The target is a DUF6908 domain-containing protein from Paenibacillus.

Target sequence: MDGKTRYDRINELLGGNLRNMFVEGGHTKLVSKPYMDLSIEVIGPNVISLTHYYELNGDLVPDPDMEVIIHLEEETAEALSYQDTYVYRRVDDDGKVDERAKRELNYFLGVWLNNLKEQGFTYENRVL

Starting nanobody (VHH) sequence: QVQLQESGGGLVMTGGSLRLSCAVSGRTDDLNAMAWFRQAPGKEREFVSGMNLIIDSTYSADSVKDRFTISRDKTKNTVYLQMNSLKPEDTAVYYCAADDGKDLGGRPLPSNYNYWGQGTQVTVSS

Here is the predicted structure of the unmutated complex.
Amino acid sequence: MDGKTRYDRINELLGGNLRNMFVEGGHTKLVSKPYMDLSIEVIGPNVISLTHYYELNGDLVPDPDMEVIIHLEEETAEALSYQDTYVYRRVDDDGKVDERAKRELNYFLGVWLNNLKEQGFTYENRVL
Amino acid sequence: QVQLQESGGGLVMTGGSLRLSCAVSGRTDDLNAMAWFRQAPGKEREFVSGMNLIIDSTYSADSVKDRFTISRDKTKNTVYLQMNSLKPEDTAVYYCAADDGKDLGGRPLPSNYNYWGQGTQVTVSS
Repeated sequence: MDGKTRYDRINELLGGNLRNMFVEGGHTKLVSKPYMDLSIEVIGPNVISLTHYYELNGDLVPDPDMEVIIHLEEETAEALSYQDTYVYRRVDDDGKVDERAKRELNYFLGVWLNNLKEQGFTYENRVL
Repeated sequence: QVQLQESGGGLVMTGGSLRLSCAVSGRTDDLNAMAWFRQAPGKEREFVSGMNLIIDSTYSADSVKDRFTISRDKTKNTVYLQMNSLKPEDTAVYYCAADDGKDLGGRPLPSNYNYWGQGTQVTVSS
């Protein structure tokens, strides 16, 4: 899955409102039972998070949590980081690109976006 | 379809070592994760060690992270759990589990794995 396809899939999850989220700020929560809820949130300039939460002993645990940079003019999306219960990985470490992390995390993001589509996550199923 | 078969369990003294094997057969190209879980009598199944096959990473529960190591031999389609410095509290049935694209998160949760082996007994005596 290339950067344009990742962008289009994220924008589709947001009902075409990806650009507006950076102007207004905010978050969107999507639900598709029986799968974990999906949160999409603006966390910085041109950066969003995509997050599933599971419950452990009454606490919500983010797993996975990905930071994604959105290139609005090119209409592309790229992974910046991945975090789950046990591991944390970044594409950029002190200004140096880890090319292996870049390939692997963007591949994971693509798999995840395909799964979300197959699992029926849509903008119509959002929760405030 | 994926089938999982565990082997290598048995009786071992405290401080000993065992290596568990999980033979993986069927359509293995679509697997995204594999893990070992264990269940002691009267307890719930608990996460032991796992492997994210998408980003090629391994991880273990805090209680075993210095003693247990998960690994994979792609040529044999086999996943291993190397268990060192075994303790009586490690006594349990050990299960191999695999996931092929349900939720990609929640790796410690048994519900996020859709293929399971039959289990192999590990007994650690004093």

All structures and outcomes here are computational predictions, with nothing measured in the laboratory.

Trial 1 makes the mutation Y59M in the binder's CDR2 (numbering is sequential along each chain), and predicted affinity falls. Y59 rests against target Y86, whereas the methionine variant cannot be placed reliably on the target. A flexible chain may be a poor substitute for a ring beside this tyrosine. The starting design remains the parent sequence.

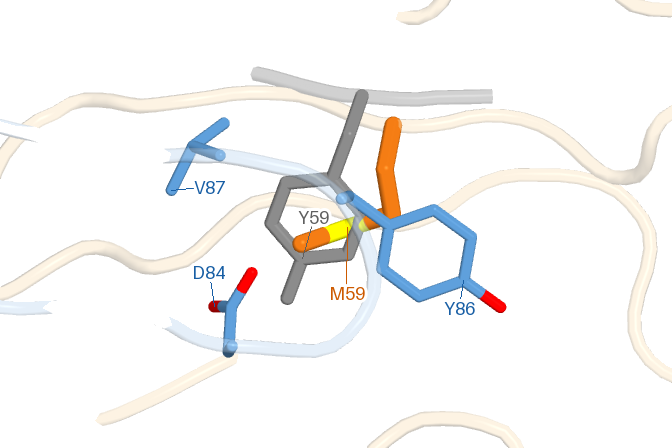
Y59M near target D84, Y86 and V87, with the old side chain in gray, the new one in orange and target residues in blue. The close-ups each come from a single predicted structure, whose polar contacts are dashed; some don't hold up in repeat predictions, and the text doesn't count them.

Trial 2, K102Q in CDR3, scores below the parent sequence. K102 hydrogen-bonds to target Q119 through its backbone, and the variant's binding mode is uncertain. Glutamine offers the same backbone atoms, so that contact does not explain the loss.

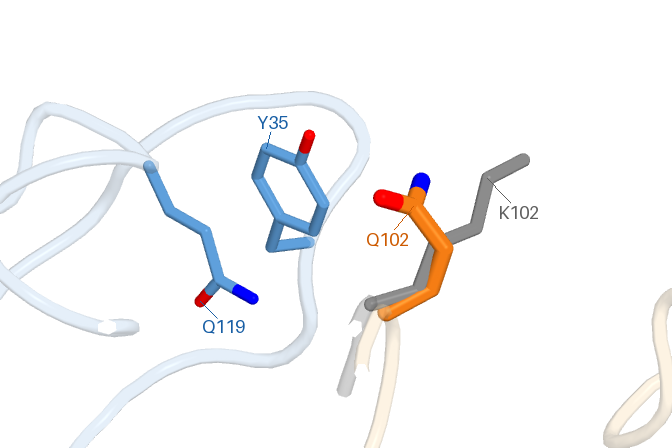
K102Q with target Y35 and Q119.

In trial 3, the CDR3 mutation L104Y is predicted to be harmful. Leucine sits against a hydrophobic patch formed by F108, V111 and W112 on a target helix. No dependable complex emerges with tyrosine, which may be too bulky or too polar for the site.

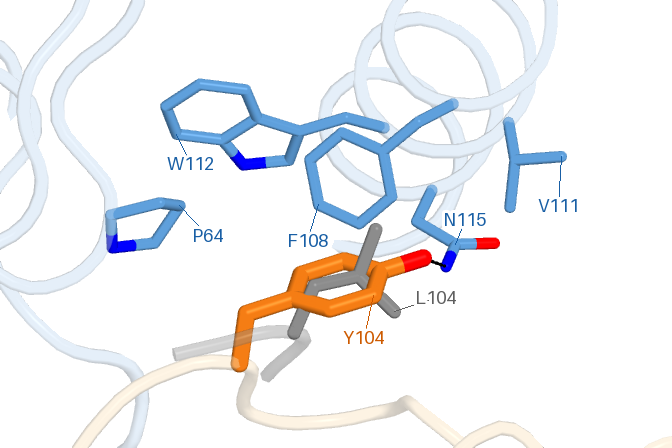
L104Y among target P64, F108, V111, W112 and N115.

Trial 4 introduces L109Y, also in CDR3, and predicted binding is much weaker. L109 contacts target Y54. Although tyrosine could in principle stack on that ring, the variant has no well-defined placement, suggesting that the larger side chain fits poorly.

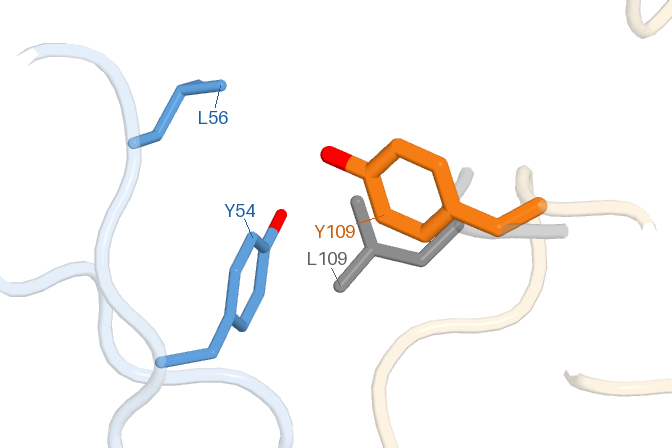
L109Y beside target Y54 and L56.

With L109A in trial 5, the binder underperforms the parent sequence in silico. Alanine lacks most of the hydrocarbon that leucine lays against target Y54, and the modelled complex is unreliable. Lost nonpolar contact is a plausible cause.

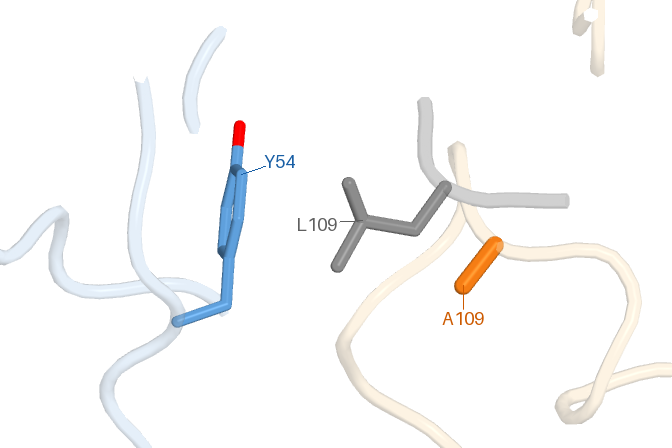
L109A beside target Y54.

Trial 6 makes I54L in CDR2, and predicted affinity rises sharply. Isoleucine touches Y107, F108 and V111 on the target helix, while leucine keeps F108 and V111. The gain thus comes without a new partner. Moving the branch away from the backbone may let a side chain of the same size settle more comfortably on the helix. I54L is carried into the parent sequence.

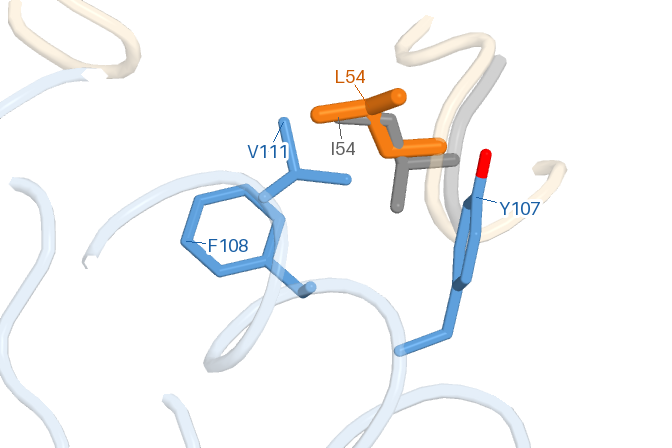
I54L against target Y107, F108 and V111.

Trial 7, I55V at the neighbouring binder position, scores far below the new parent sequence. I55 lies against the rings of target Y82 and F108, and with valine the binder's position becomes uncertain. Valine keeps the branching but is a carbon shorter, so reach probably matters here.

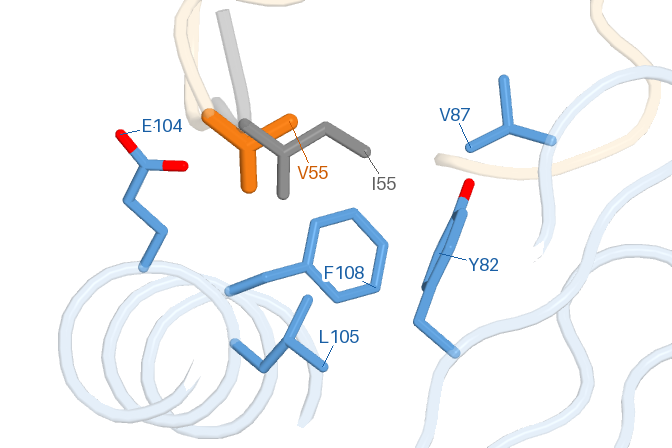
I55V with target Y82, V87, E104, L105 and F108.

In trial 8, L109V is predicted to be very harmful. Valine still meets target Y54, as leucine does, and the backbone of binder R107 gains a hydrogen bond to target D63. These contacts do not account for so large a drop.

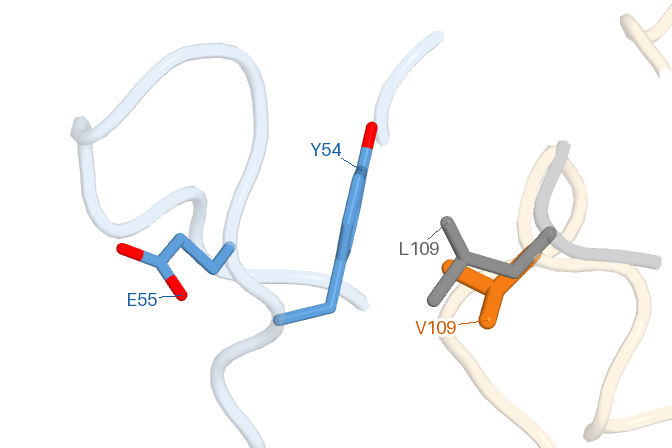
L109V near target Y54 and E55.

Trial 9 places D103Y in CDR3, and predicted binding is far weaker. Aspartate lies against target Y35 and M36 and hydrogen-bonds to the M36 backbone, whereas tyrosine retains only the Y35 contact. The binder's backbone gains hydrogen bonds from G101 to target N115 and from R107 to target D63, but these apparently do not make up for replacing a compact hydrogen-bond acceptor with a large ring.

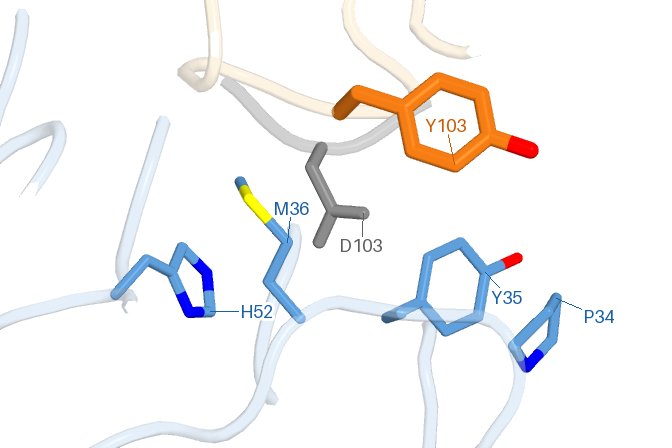
D103Y with target P34, Y35, M36 and H52.

Trial 10 tests I55A, and predicted affinity falls steeply. A methyl group replaces the side chain that spans target Y82 and F108, and no trustworthy arrangement of the complex results. As with valine, the likely problem is too little hydrophobic surface to cover these rings.

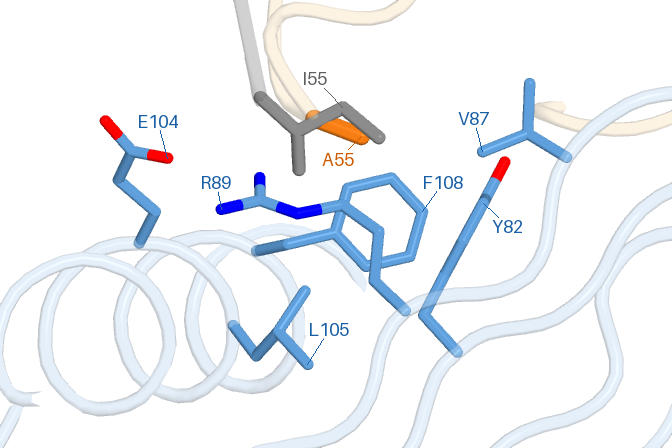
I55A with target Y82, V87, R89, E104, L105 and F108.

The mutation in trial 11, Y59T, underperforms by a wide margin in silico. The parent's tyrosine leans on target Y86, while the threonine variant lacks a settled binding mode. Threonine keeps a hydroxyl but, like methionine, has no ring, which points to the aromatic surface as the useful feature.

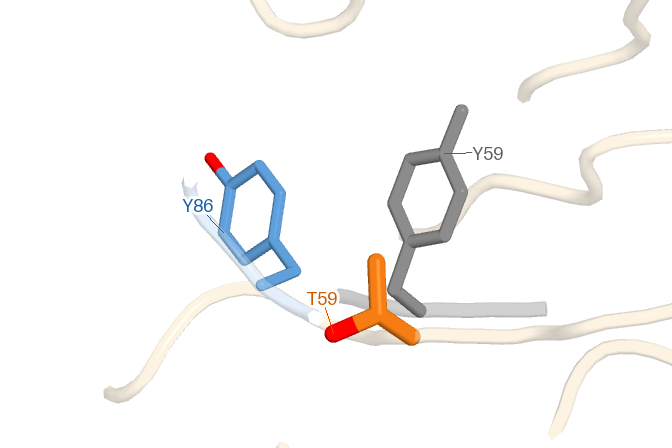
Y59T beside target Y86.

Trial 12, L109F, scores far below the parent sequence. Leucine's contact with target Y54 gives way to a complex too uncertain to interpret. Because phenylalanine also fares poorly, the hydroxyl alone is unlikely to explain the tyrosine result. Both smaller and aromatic replacements lose ground, suggesting a preference for leucine's particular shape.

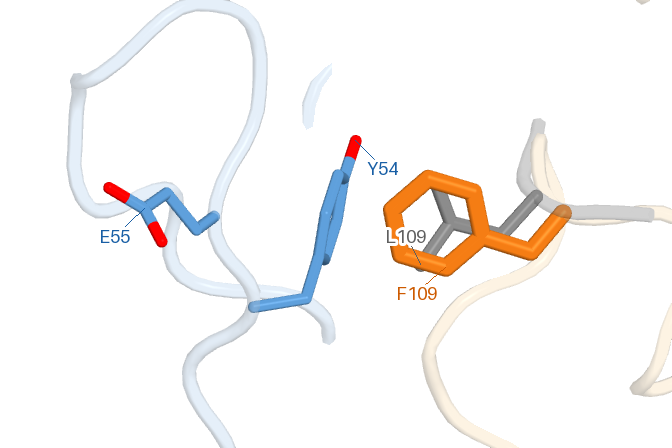
L109F near target Y54 and E55.

In trial 13, L104F makes predicted binding much weaker. Phenylalanine keeps leucine's contacts with target F108, V111 and W112 and also reaches N115, while binder K102 gains a salt bridge to target E118. However, binder G106 loses its backbone hydrogen bonding to target D63. The ring may shift CDR3 away from that anchor, at a cost that the added contacts do not repay.

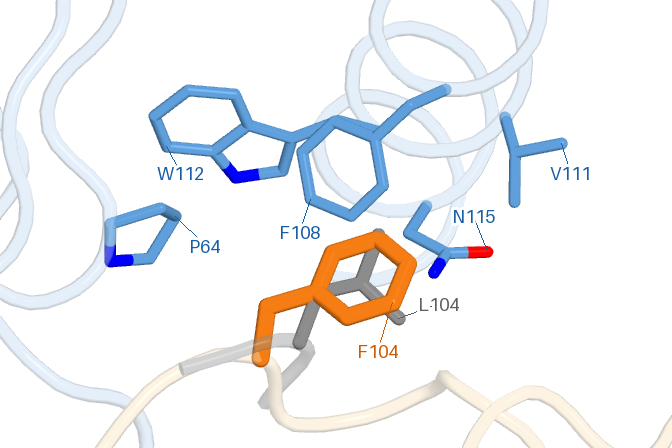
L104F among target P64, F108, V111, W112 and N115.

Trial 14 brings D56N into CDR2 and is predicted to be helpful. Aspartate forms a salt bridge with target R100, whereas asparagine hydrogen-bonds to target E104, about a helical turn away. The neutral amide can donate a hydrogen bond to a glutamate that aspartate would tend to repel, which may outweigh the lost ion pair. D56N joins I54L in the parent sequence.

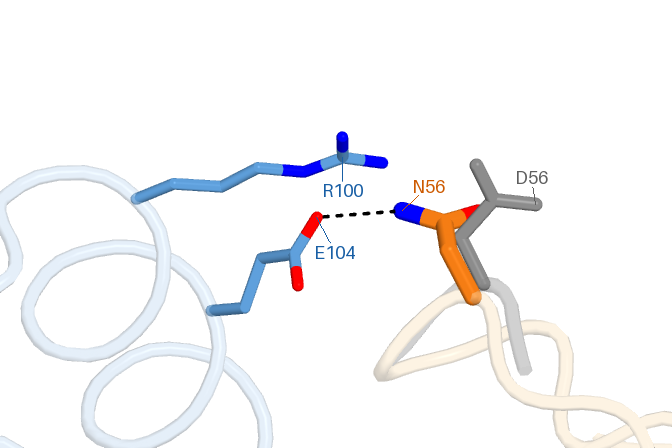
D56N with target R100 and E104.

With G106S in CDR3, trial 15 outperforms the parent sequence in silico. Serine preserves glycine's backbone hydrogen bond to target D63, adds a side-chain bond to the same residue, and nestles against target loop residues D84 and Y86. Elsewhere, binder N56 comes to rest on target E104, and binder S57 and Y59 reach target V87. In exchange, binder N52 loses its hydrogen bond to target Y82, and binder D103 loses its contact with target Y35 and its bond to the M36 backbone. A firmer hold on D63 plausibly contributes, although the changes extend across the interface. G106S is carried forward.

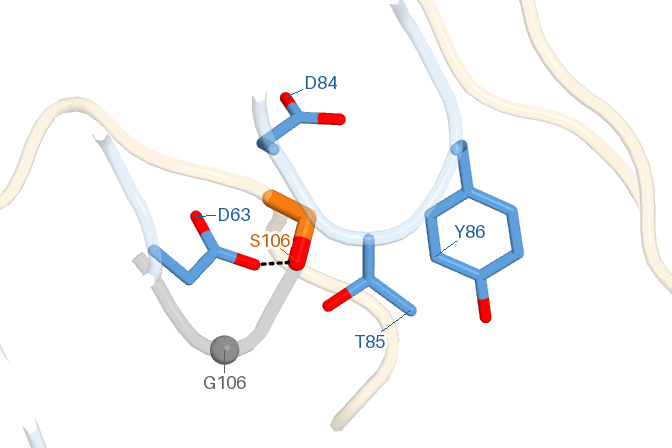
G106S with target D63, D84, T85 and Y86, the old binder superimposed on the new pose.

Trial 16 makes L104V, and predicted affinity falls sharply. Valine keeps target F108 and W112 but trades V111 for P64. Binder Y59 also loses touch with target V87, as does binder P108 with target Y86. The shorter side chain, branched close to the backbone, seems unable to cover the helical patch as leucine does.

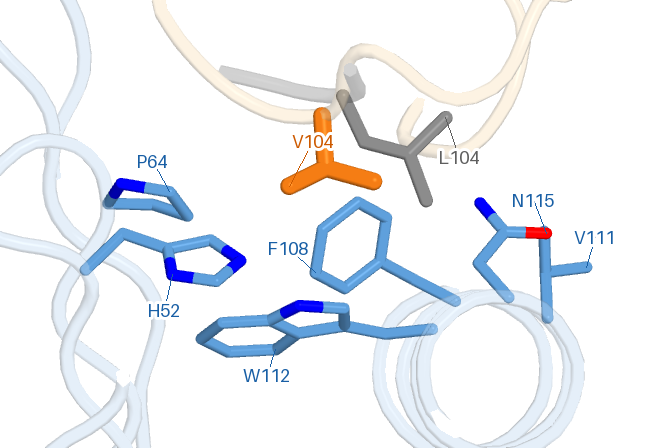
L104V with target H52, P64, F108, V111, W112 and N115.

Trial 17, L104I, scores far below the parent sequence. Like valine, isoleucine touches target P64, F108 and W112 and misses V111. The same contacts of binder Y59 and P108 disappear, and binder S106 leaves target D84. Since isoleucine matches leucine in size, the position of the branch appears to matter.

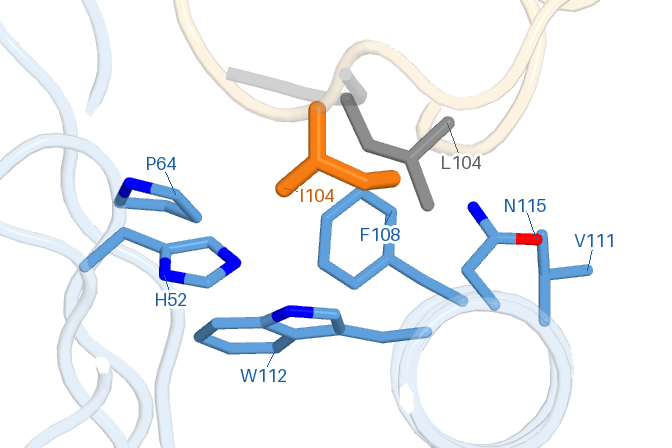
L104I with target H52, P64, F108, V111, W112 and N115.

In trial 18, S57T in CDR2 leaves predicted affinity essentially unchanged. Serine contacts target V87, and threonine extends to R89 as well. The extra methyl group seems to be accommodated without benefit, and the parent sequence keeps serine.

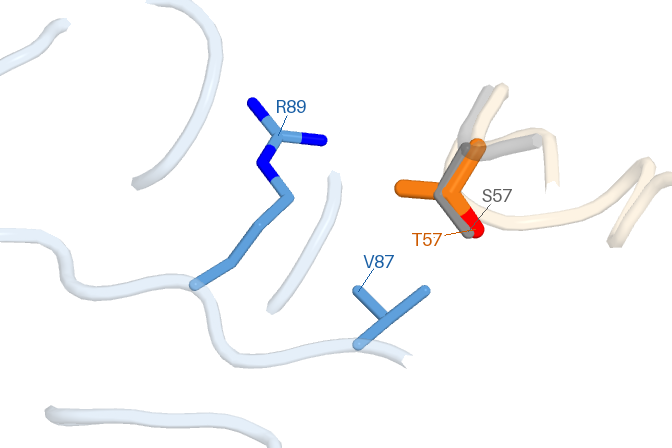
S57T near target V87 and R89.

The best design overall carries I54L, D56N and G106S. It scores far above the starting nanobody, and its interface is predicted with confidence.

Final sequence: QVQLQESGGGLVMTGGSLRLSCAVSGRTDDLNAMAWFRQAPGKEREFVSGMNLLINSTYSADSVKDRFTISRDKTKNTVYLQMNSLKPEDTAVYYCAADDGKDLGSRPLPSNYNYWGQGTQVTVSS

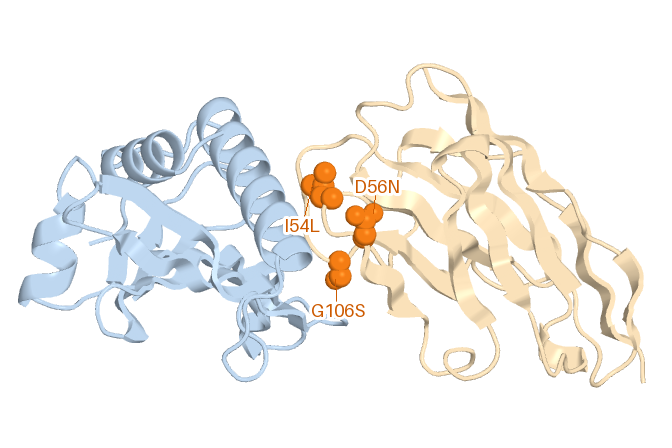
The whole final complex, with the target in pale blue, the binder in pale orange and the side chains changed by I54L, D56N and G106S as orange spheres.

Against this target, the predictions favor aliphatic side chains of closely matched shape on the hydrophobic helix face. In the final complex, binder L54 covers target Y107, F108 and V111, and binder L104 covers target F108, V111 and W112. Leucine is strongly preferred to isoleucine at both positions. Binder I55 meets target Y82, L105 and F108, hydrogen-bonds through its backbone to target R89, and appears to need its full length. On the target loop bearing Y86 and V87, the predictions favor the ring of binder Y59, while binder position 57 accepts serine or threonine. Binder P108 also rests on target Y86 but is untested.

Around this core, the favored side chains are small, neutral hydrogen-bond donors facing the target's acids: binder N56 toward E104, and binder S106 toward D63. Lysine is preferred to glutamine at binder position 102, which in the final complex contacts target N115 and Q119 and forms a salt bridge with E118.

The changes to avoid in the binder, according to the predictions, are aromatic or beta-branched residues at 104, shorter side chains at 55 and loss of the ring at 59. Tyrosine at 103 and smaller or aromatic residues in place of L109 are also disfavored, although both positions are tested only in earlier parent sequences and neither is among the final contacts.